The target is the lysine N-acyltransferase MbtK from Actinomycetes, possibly a single domain of it, and the binder is a 112-residue nanobody.

Target sequence: MTVSIRPFDPLKDAELIHPWVTHPKAAFWMMQDATLEDVVREYTGFVAHPHHHVFIGEVDGTPAFLMEKYDPSKLELVGLYDPLPGDVGMHFLVAPTDTPVHGFTRTVITAVMTELFADPATRRVVVEPDVSNKAVHALNEAVGFVPDREIQKPEKKALLSFCTREQFEAAVGDAA

Starting nanobody: EVQLVESGGGLVQAGGSLRLSCVASGINVSTRILAWYRQPPGNERDWVATIVGDLLIYADSVKGRFTVSRDNAKNTLYLQMNSLEPEDTATYYCWDLKLDIWGQGTLVTVSS

In silico complex, binder last:
Amino acid sequence: MTVSIRPFDPLKDAELIHPWVTHPKAAFWMMQDATLEDVVREYTGFVAHPHHHVFIGEVDGTPAFLMEKYDPSKLELVGLYDPLPGDVGMHFLVAPTDTPVHGFTRTVITAVMTELFADPATRRVVVEPDVSNKAVHALNEAVGFVPDREIQKPEKKALLSFCTREQFEAAVGDAA
Amino acid sequence: EVQLVESGGGLVQAGGSLRLSCVASGINVSTRILAWYRQPPGNERDWVATIVGDLLIYADSVKGRFTVSRDNAKNTLYLQMNSLEPEDTATYYCWDLKLDIWGQGTLVTVSS
Repeated sequence: MTVSIRPFDPLKDAELIHPWVTHPKAAFWMMQDATLEDVVREYTGFVAHPHHHVFIGEVDGTPAFLMEKYDPSKLELVGLYDPLPGDVGMHFLVAPTDTPVHGFTRTVITAVMTELFADPATRRVVVEPDVSNKAVHALNEAVGFVPDREIQKPEKKALLSFCTREQFEAAVGDAA
Repeated sequence: EVQLVESGGGLVQAGGSLRLSCVASGINVSTRILAWYRQPPGNERDWVATIVGDLLIYADSVKGRFTVSRDNAKNTLYLQMNSLEPEDTATYYCWDLKLDIWGQGTLVTVSS
């Protein structure tokens, strides 16, 4: 399986991701009612922000996931926890498919985490999934995330979770 | 001691091919997250490719031209570089994610 990750272009890629973010299975992405114009506007804002970055992931040459990274000391989590140097916030969304492949989402989050930790300055990845999103909690744990505490955001109650570089390697590396 | 030693760099004309090797000692390449980086002259290191088990991850700039592989029997990571361009000129390094260690690098020069 070959993955490549490229910067998101709101004018080129909004039409690509519109059916992803509006899909019923993407309820936790909170964009199910978005028009194409809404997607262009939101992601133009995201890519313009100096501390937020959006990428398209391709698997075997086909666009398959959306990846976002941000500085949690500047965005989304401000005032909700005490950030450490090297903390990087992350969101990802897998494209919907009628032909699901076993372990595909785990492969995607592994690729996302590998990309984040490819920057030596990244020491810890931070996620905050909805407390009710049990599938994501299990997935996060499988790649090394450790839950810390529940936090209350205006739009959801979230499970603040962290993954250090060492925890990620231990979870996905072969311990032979 | 863990050591990574790159080799196979050299001078090549645009459009040519080159295969780099990274021989590991003190770790087993089959069980590690390993990557290739490159540092163009006067610039910072750029990520090129990563291998995680059977997962191969490439920077967009090298997709379709470069291939990462490994030979577990020789404990060696490879970078096959095809359709080389002058902007591929750089010192190429292999990197172990867990230990955050680098090899000494091998210079690739692509002439126009």

The site combines strand residues M1 to R6 and E58, a helical face from T107 to A118, further helical residues R165, F168 and E169, and nearby loops. Numbering runs sequentially along each chain, without an antibody scheme. All structures here are predicted, and every outcome is calculated from them rather than measured. Swaps always refer to the nanobody.

Q: What does I33L, in CDR1, do to the starting design?

A: Predicted binding is weaker. I33 rests against the target's F168 and E169, but the leucine variant yields no reliable pose, so its contacts cannot be compared. The branching of isoleucine may matter, though that is only a guess. I33 stays.

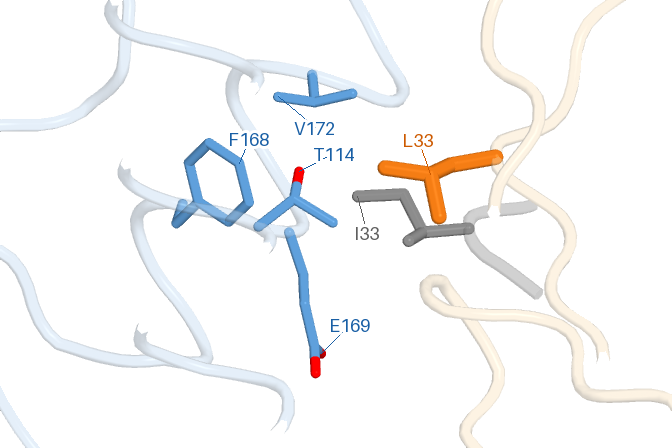
I33L near target T114, F168, E169 and V172, with the old side chain gray, the new one orange and target residues blue. Here and below, any dashes link polar atoms that lie close in one sampled model; only those that persist from model to model count as bonds in the text.

Q: How does Y58Q, in CDR2, compare with the start?

A: It is predicted to bind far better and becomes the running best. Both residues lie against target T2 and form a backbone hydrogen bond with V3. Elsewhere, binder V52 gains target V172 and binder L56 gains T2, while binder D60 comes near the like-charged target E58. A small repositioning may help, but these contacts do not readily explain so large a gain.

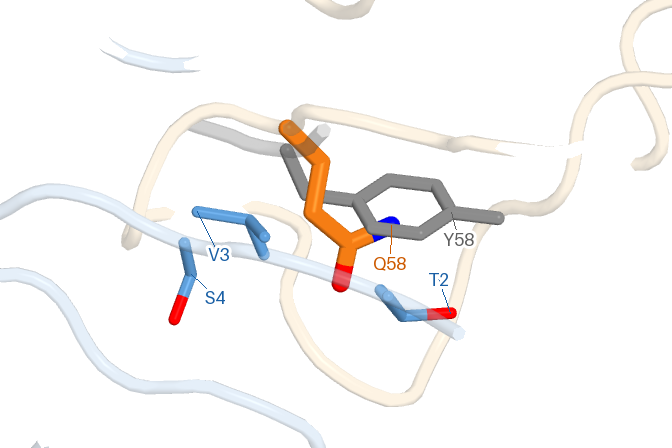
Y58Q beside target T2, V3 and S4.

Q: With Q58 in place, what comes of V52N in CDR2?

A: The ranking is about the same, and V52 stays. Valine touches target T110, T114 and V172, whereas asparagine hydrogen-bonds to T114. Binder W95 gains target P120, but I33 loses E169 and L55 loses T107. The new bond and the lost packing seem to cancel.

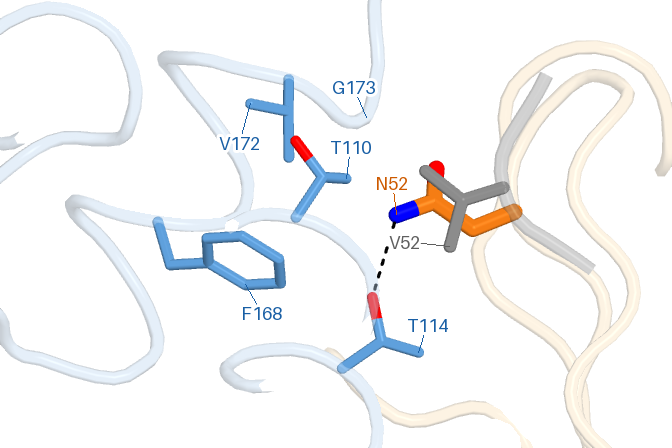
V52N among target T110, T114, F168, V172 and G173.

Q: What is the effect of D54E, also in CDR2?

A: The predicted effect is neutral. Either acid only grazes target M1, so the extra methylene apparently finds nothing to engage. D54 remains.

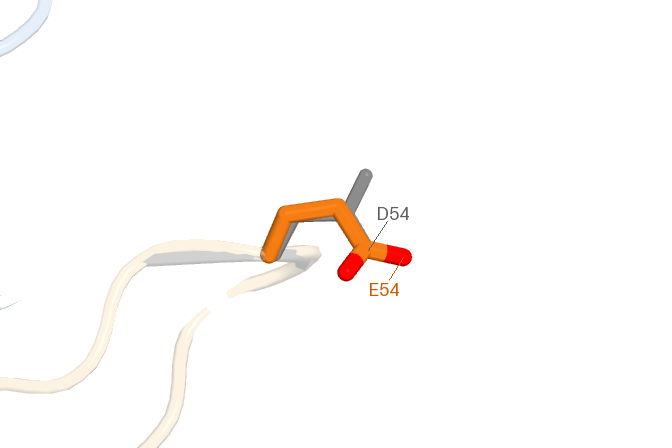
D54E, with no target residue close enough to draw.

Q: How does T31S, in CDR1, fare?

A: Predicted binding is essentially unchanged. Threonine and serine both just brush target E169, G173 and D174, suggesting that the methyl group contributes little at this edge. The swap is not kept.

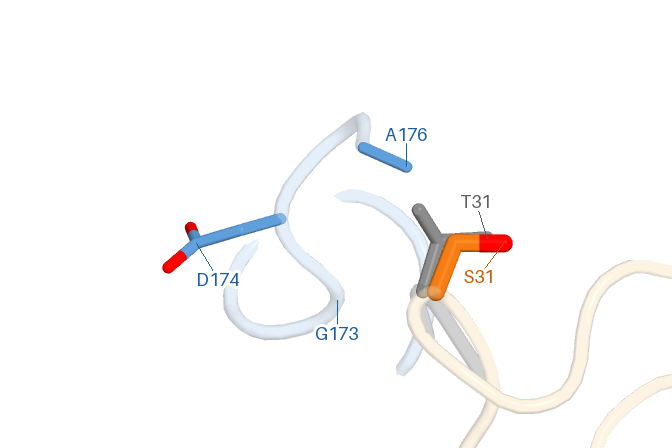
T31S near target G173, D174 and A176.

Q: What follows from T50I in CDR2?

A: The calculation favors it, and it joins the running best. Both side chains sit against target T114, but isoleucine replaces a hydroxyl with more hydrocarbon, which probably suits the threonine's methyl group and nearby A118. Binder W47 gains target E115, and D60 no longer crowds the target's E58. These changes apparently outweigh V52 losing target V172 and L97 losing E169.

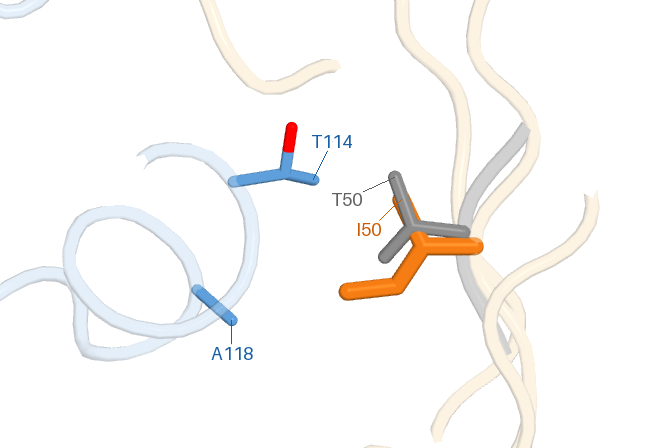
T50I beside target T114 and A118.

Q: What does V52N do now that I50 is present?

A: It ranks higher and is carried forward. Asparagine again hydrogen-bonds to target T114, with binder W95 gaining P120 and L55 losing T107. This time the outgoing valine packs only against T114, so there is probably less to sacrifice for the same bond. A swap's value can depend on its neighbors.

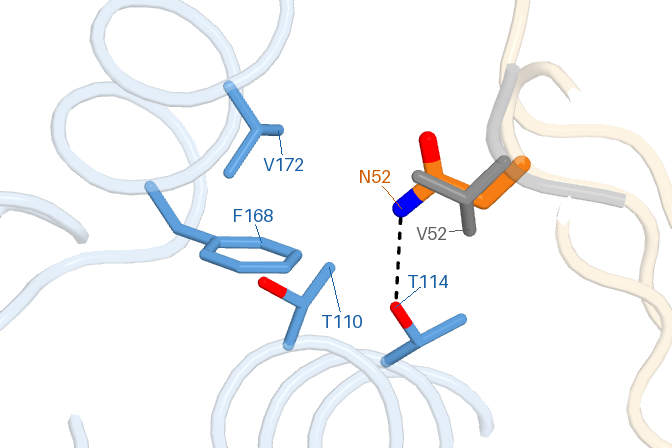
V52N among target T110, T114, F168 and V172.

Q: How does L56F+L97T, spanning CDR2 and CDR3, compare?

A: The pair is strongly disfavored by the calculation, and both leucines stay. F56 preserves the backbone bonds to target M1 and V3 and the contact with T2, while binder Q58 gains S4. T97 retains a backbone bond to target R165 and adds a hydrogen bond to E169, but loses leucine's packing against F117. Losing that hydrophobic contact is a plausible cause, although the round cannot separate the two swaps.

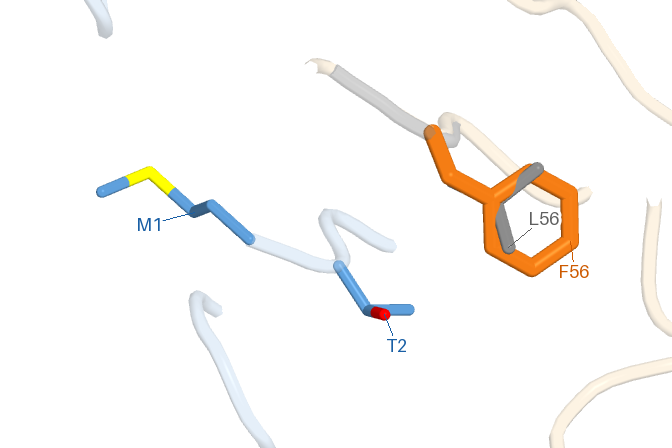
L56F beside target M1 and T2.

Q: What happens with N52A?

A: The design is predicted to bind worse, so N52 is retained. Alanine cannot make the side-chain hydrogen bond to target T114 and scarcely reaches it. Binder W95 also loses P120, though I33 gains G173. This suggests that asparagine helps through its amide, and that merely removing valine's bulk is not enough.

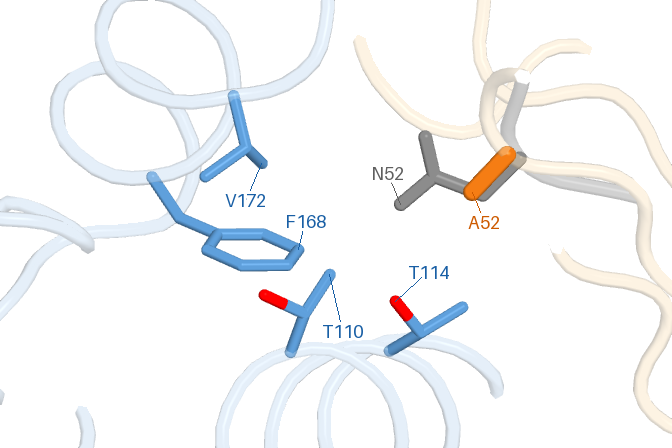
N52A among target T110, T114, F168 and V172.

Q: Where does I50T+K98D, in CDR2 and CDR3, rank?

A: Far lower, and neither swap is kept. I50 touches target T114 and A118, while threonine reaches only T114. K98 lies against target E169 and bonds to it through its backbone. Aspartate keeps the contact but loses the bond and puts one negative charge beside another. Both swaps could hurt, and their shares are unknown.

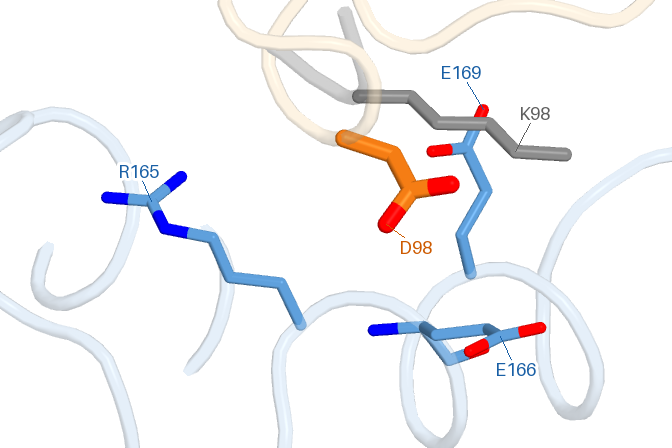
K98D near target R165, E166 and E169.

Q: What does D100M, in CDR3, change?

A: The ranking hardly moves, and D100 stays. Aspartate is only marginally in touch with target P120, whereas methionine settles against P120 and R165. The added contacts bring no predicted gain, perhaps because they are peripheral or come at the cost of an acid near the arginine.

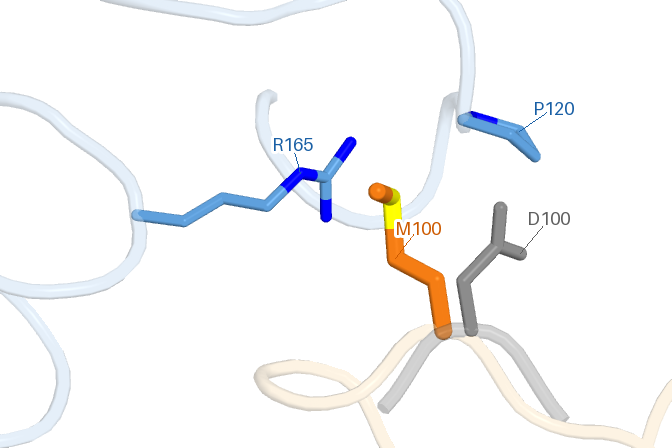
D100M beside target P120 and R165.

Q: What is the result of Q58Y+L97M, in CDR2 and CDR3?

A: Predicted binding is stronger, and both swaps enter the running best. Y58 keeps the contact with target T2 and the backbone bond to V3, and adds a backbone bond to I5, extending the strand pairing. Flexible, nonpolar M97 keeps target F117 and also lies against E169, although the backbone bond to R165 disappears. Binder L56 loses T2.

Neither swap can take the credit alone. Since glutamine is much preferred at 58 in the starting design, tyrosine may suit the new surroundings, or methionine may be compensating for it.

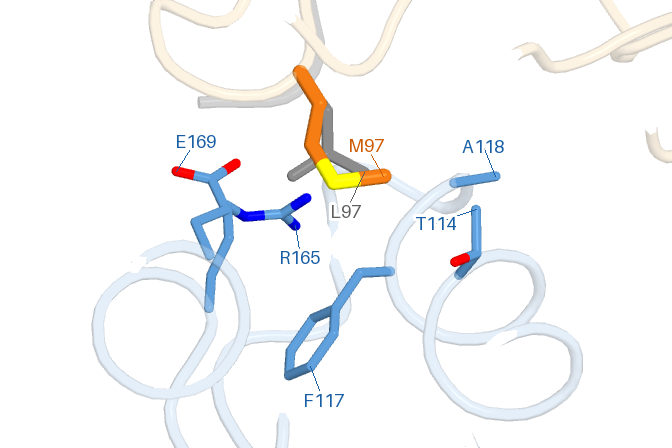
L97M among target T114, F117, A118, R165 and E169.

Q: How does D54E fare in this background?

A: The calculation has no real preference, so D54 remains. Position 54 now forms a backbone hydrogen bond with target M1, which either acid makes. Side-chain length therefore seems to matter little.

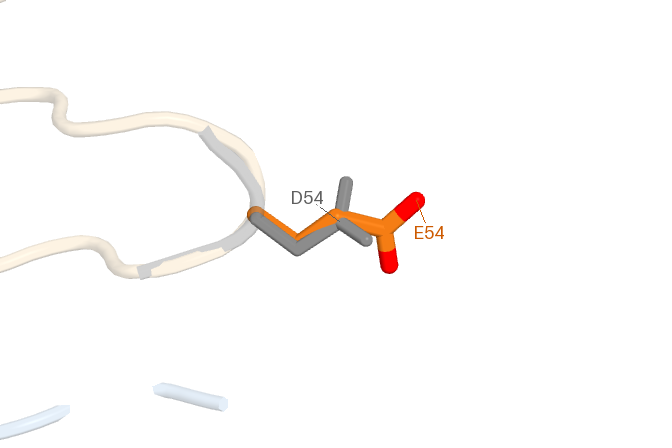
D54E, with no target residue near enough to be shown.

Q: What comes of M97Q in CDR3?

A: The predicted effect is negative, and M97 stays. Glutamine still touches target F117, adds R165 and hydrogen-bonds to E169, while binder I33 also gains E169. The richer set of contacts does not explain the decline. One possibility is that an amide is costly to strip of water and a poorer partner for the aromatic ring than methionine.

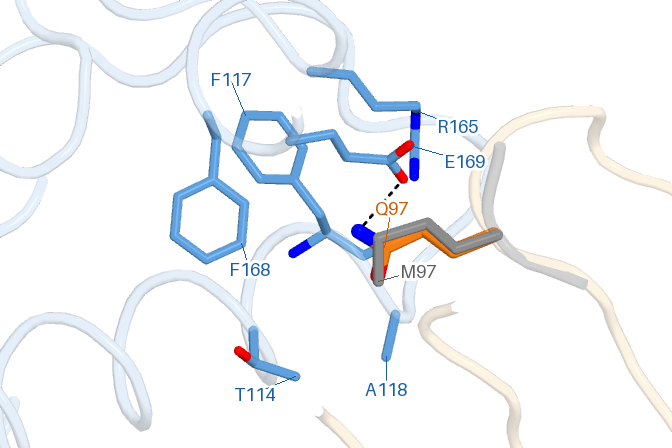
M97Q among target T114, F117, A118, R165, F168 and E169.

Q: What does K98W, in CDR3, do?

A: It ranks lower, and K98 is kept. Tryptophan preserves both the backbone bond and the packing with target E169, but neighboring M97 loses its own contact there. The bulky ring may disturb the loop. It also removes a positive charge from an acidic neighborhood, which would fit the decline with the pair containing K98D.

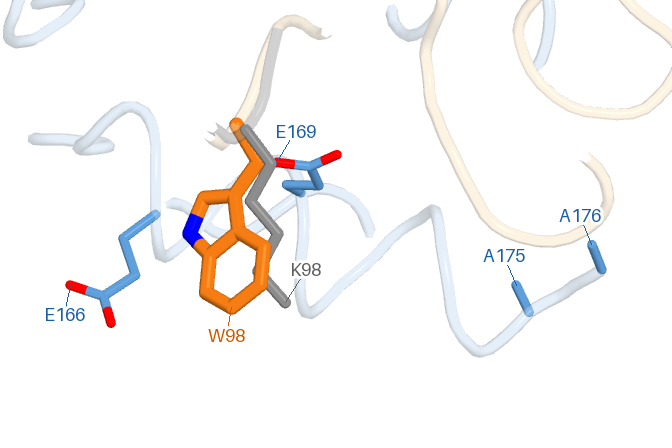
K98W near target E166, E169, A175 and A176.

The best design overall comes from round 12 and carries T50I+V52N+L97M, with position 58 back to its original tyrosine. It is predicted to bind far better than the start, and its interface is modelled with confidence.

Final nanobody: EVQLVESGGGLVQAGGSLRLSCVASGINVSTRILAWYRQPPGNERDWVAIINGDLLIYADSVKGRFTVSRDNAKNTLYLQMNSLEPEDTATYYCWDMKLDIWGQGTLVTVSS

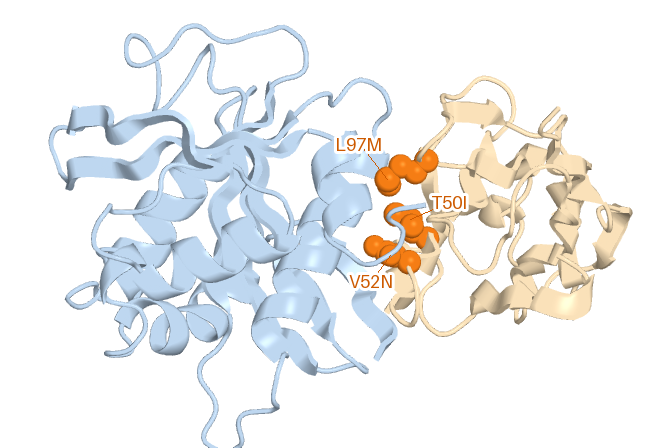
The whole final complex, with the target pale blue, the binder pale orange and side chains that differ from the start as orange spheres.

The predictions favor a binder that pairs with the target's first strand and covers the adjacent helical face. Binder D54, L56 and Y58 make backbone bonds to target M1, V3 and I5, while nonpolar L55 and I57 cover V3 and A111. The choice between tyrosine and glutamine at 58 remains tied to context. Framework Y37 and W47, with CDR3 W95, surround target A118, and K63 forms a salt bridge with target E58, though none of these four is varied.

At target T114, the calculation prefers hydrophobic isoleucine at 50 together with hydrogen-bonding asparagine at 52. In CDR3 it favors a long nonpolar side chain at 97 against F117, and lysine at 98 beside E169. It disfavors leucine at 33, alanine at 52, glutamine at 97 and tryptophan at 98. Threonine at 97, phenylalanine at 56 and aspartate at 98 also warrant caution, although each appears only within a disfavored pair. The swaps tried at 31, 54 and 100 make little predicted difference.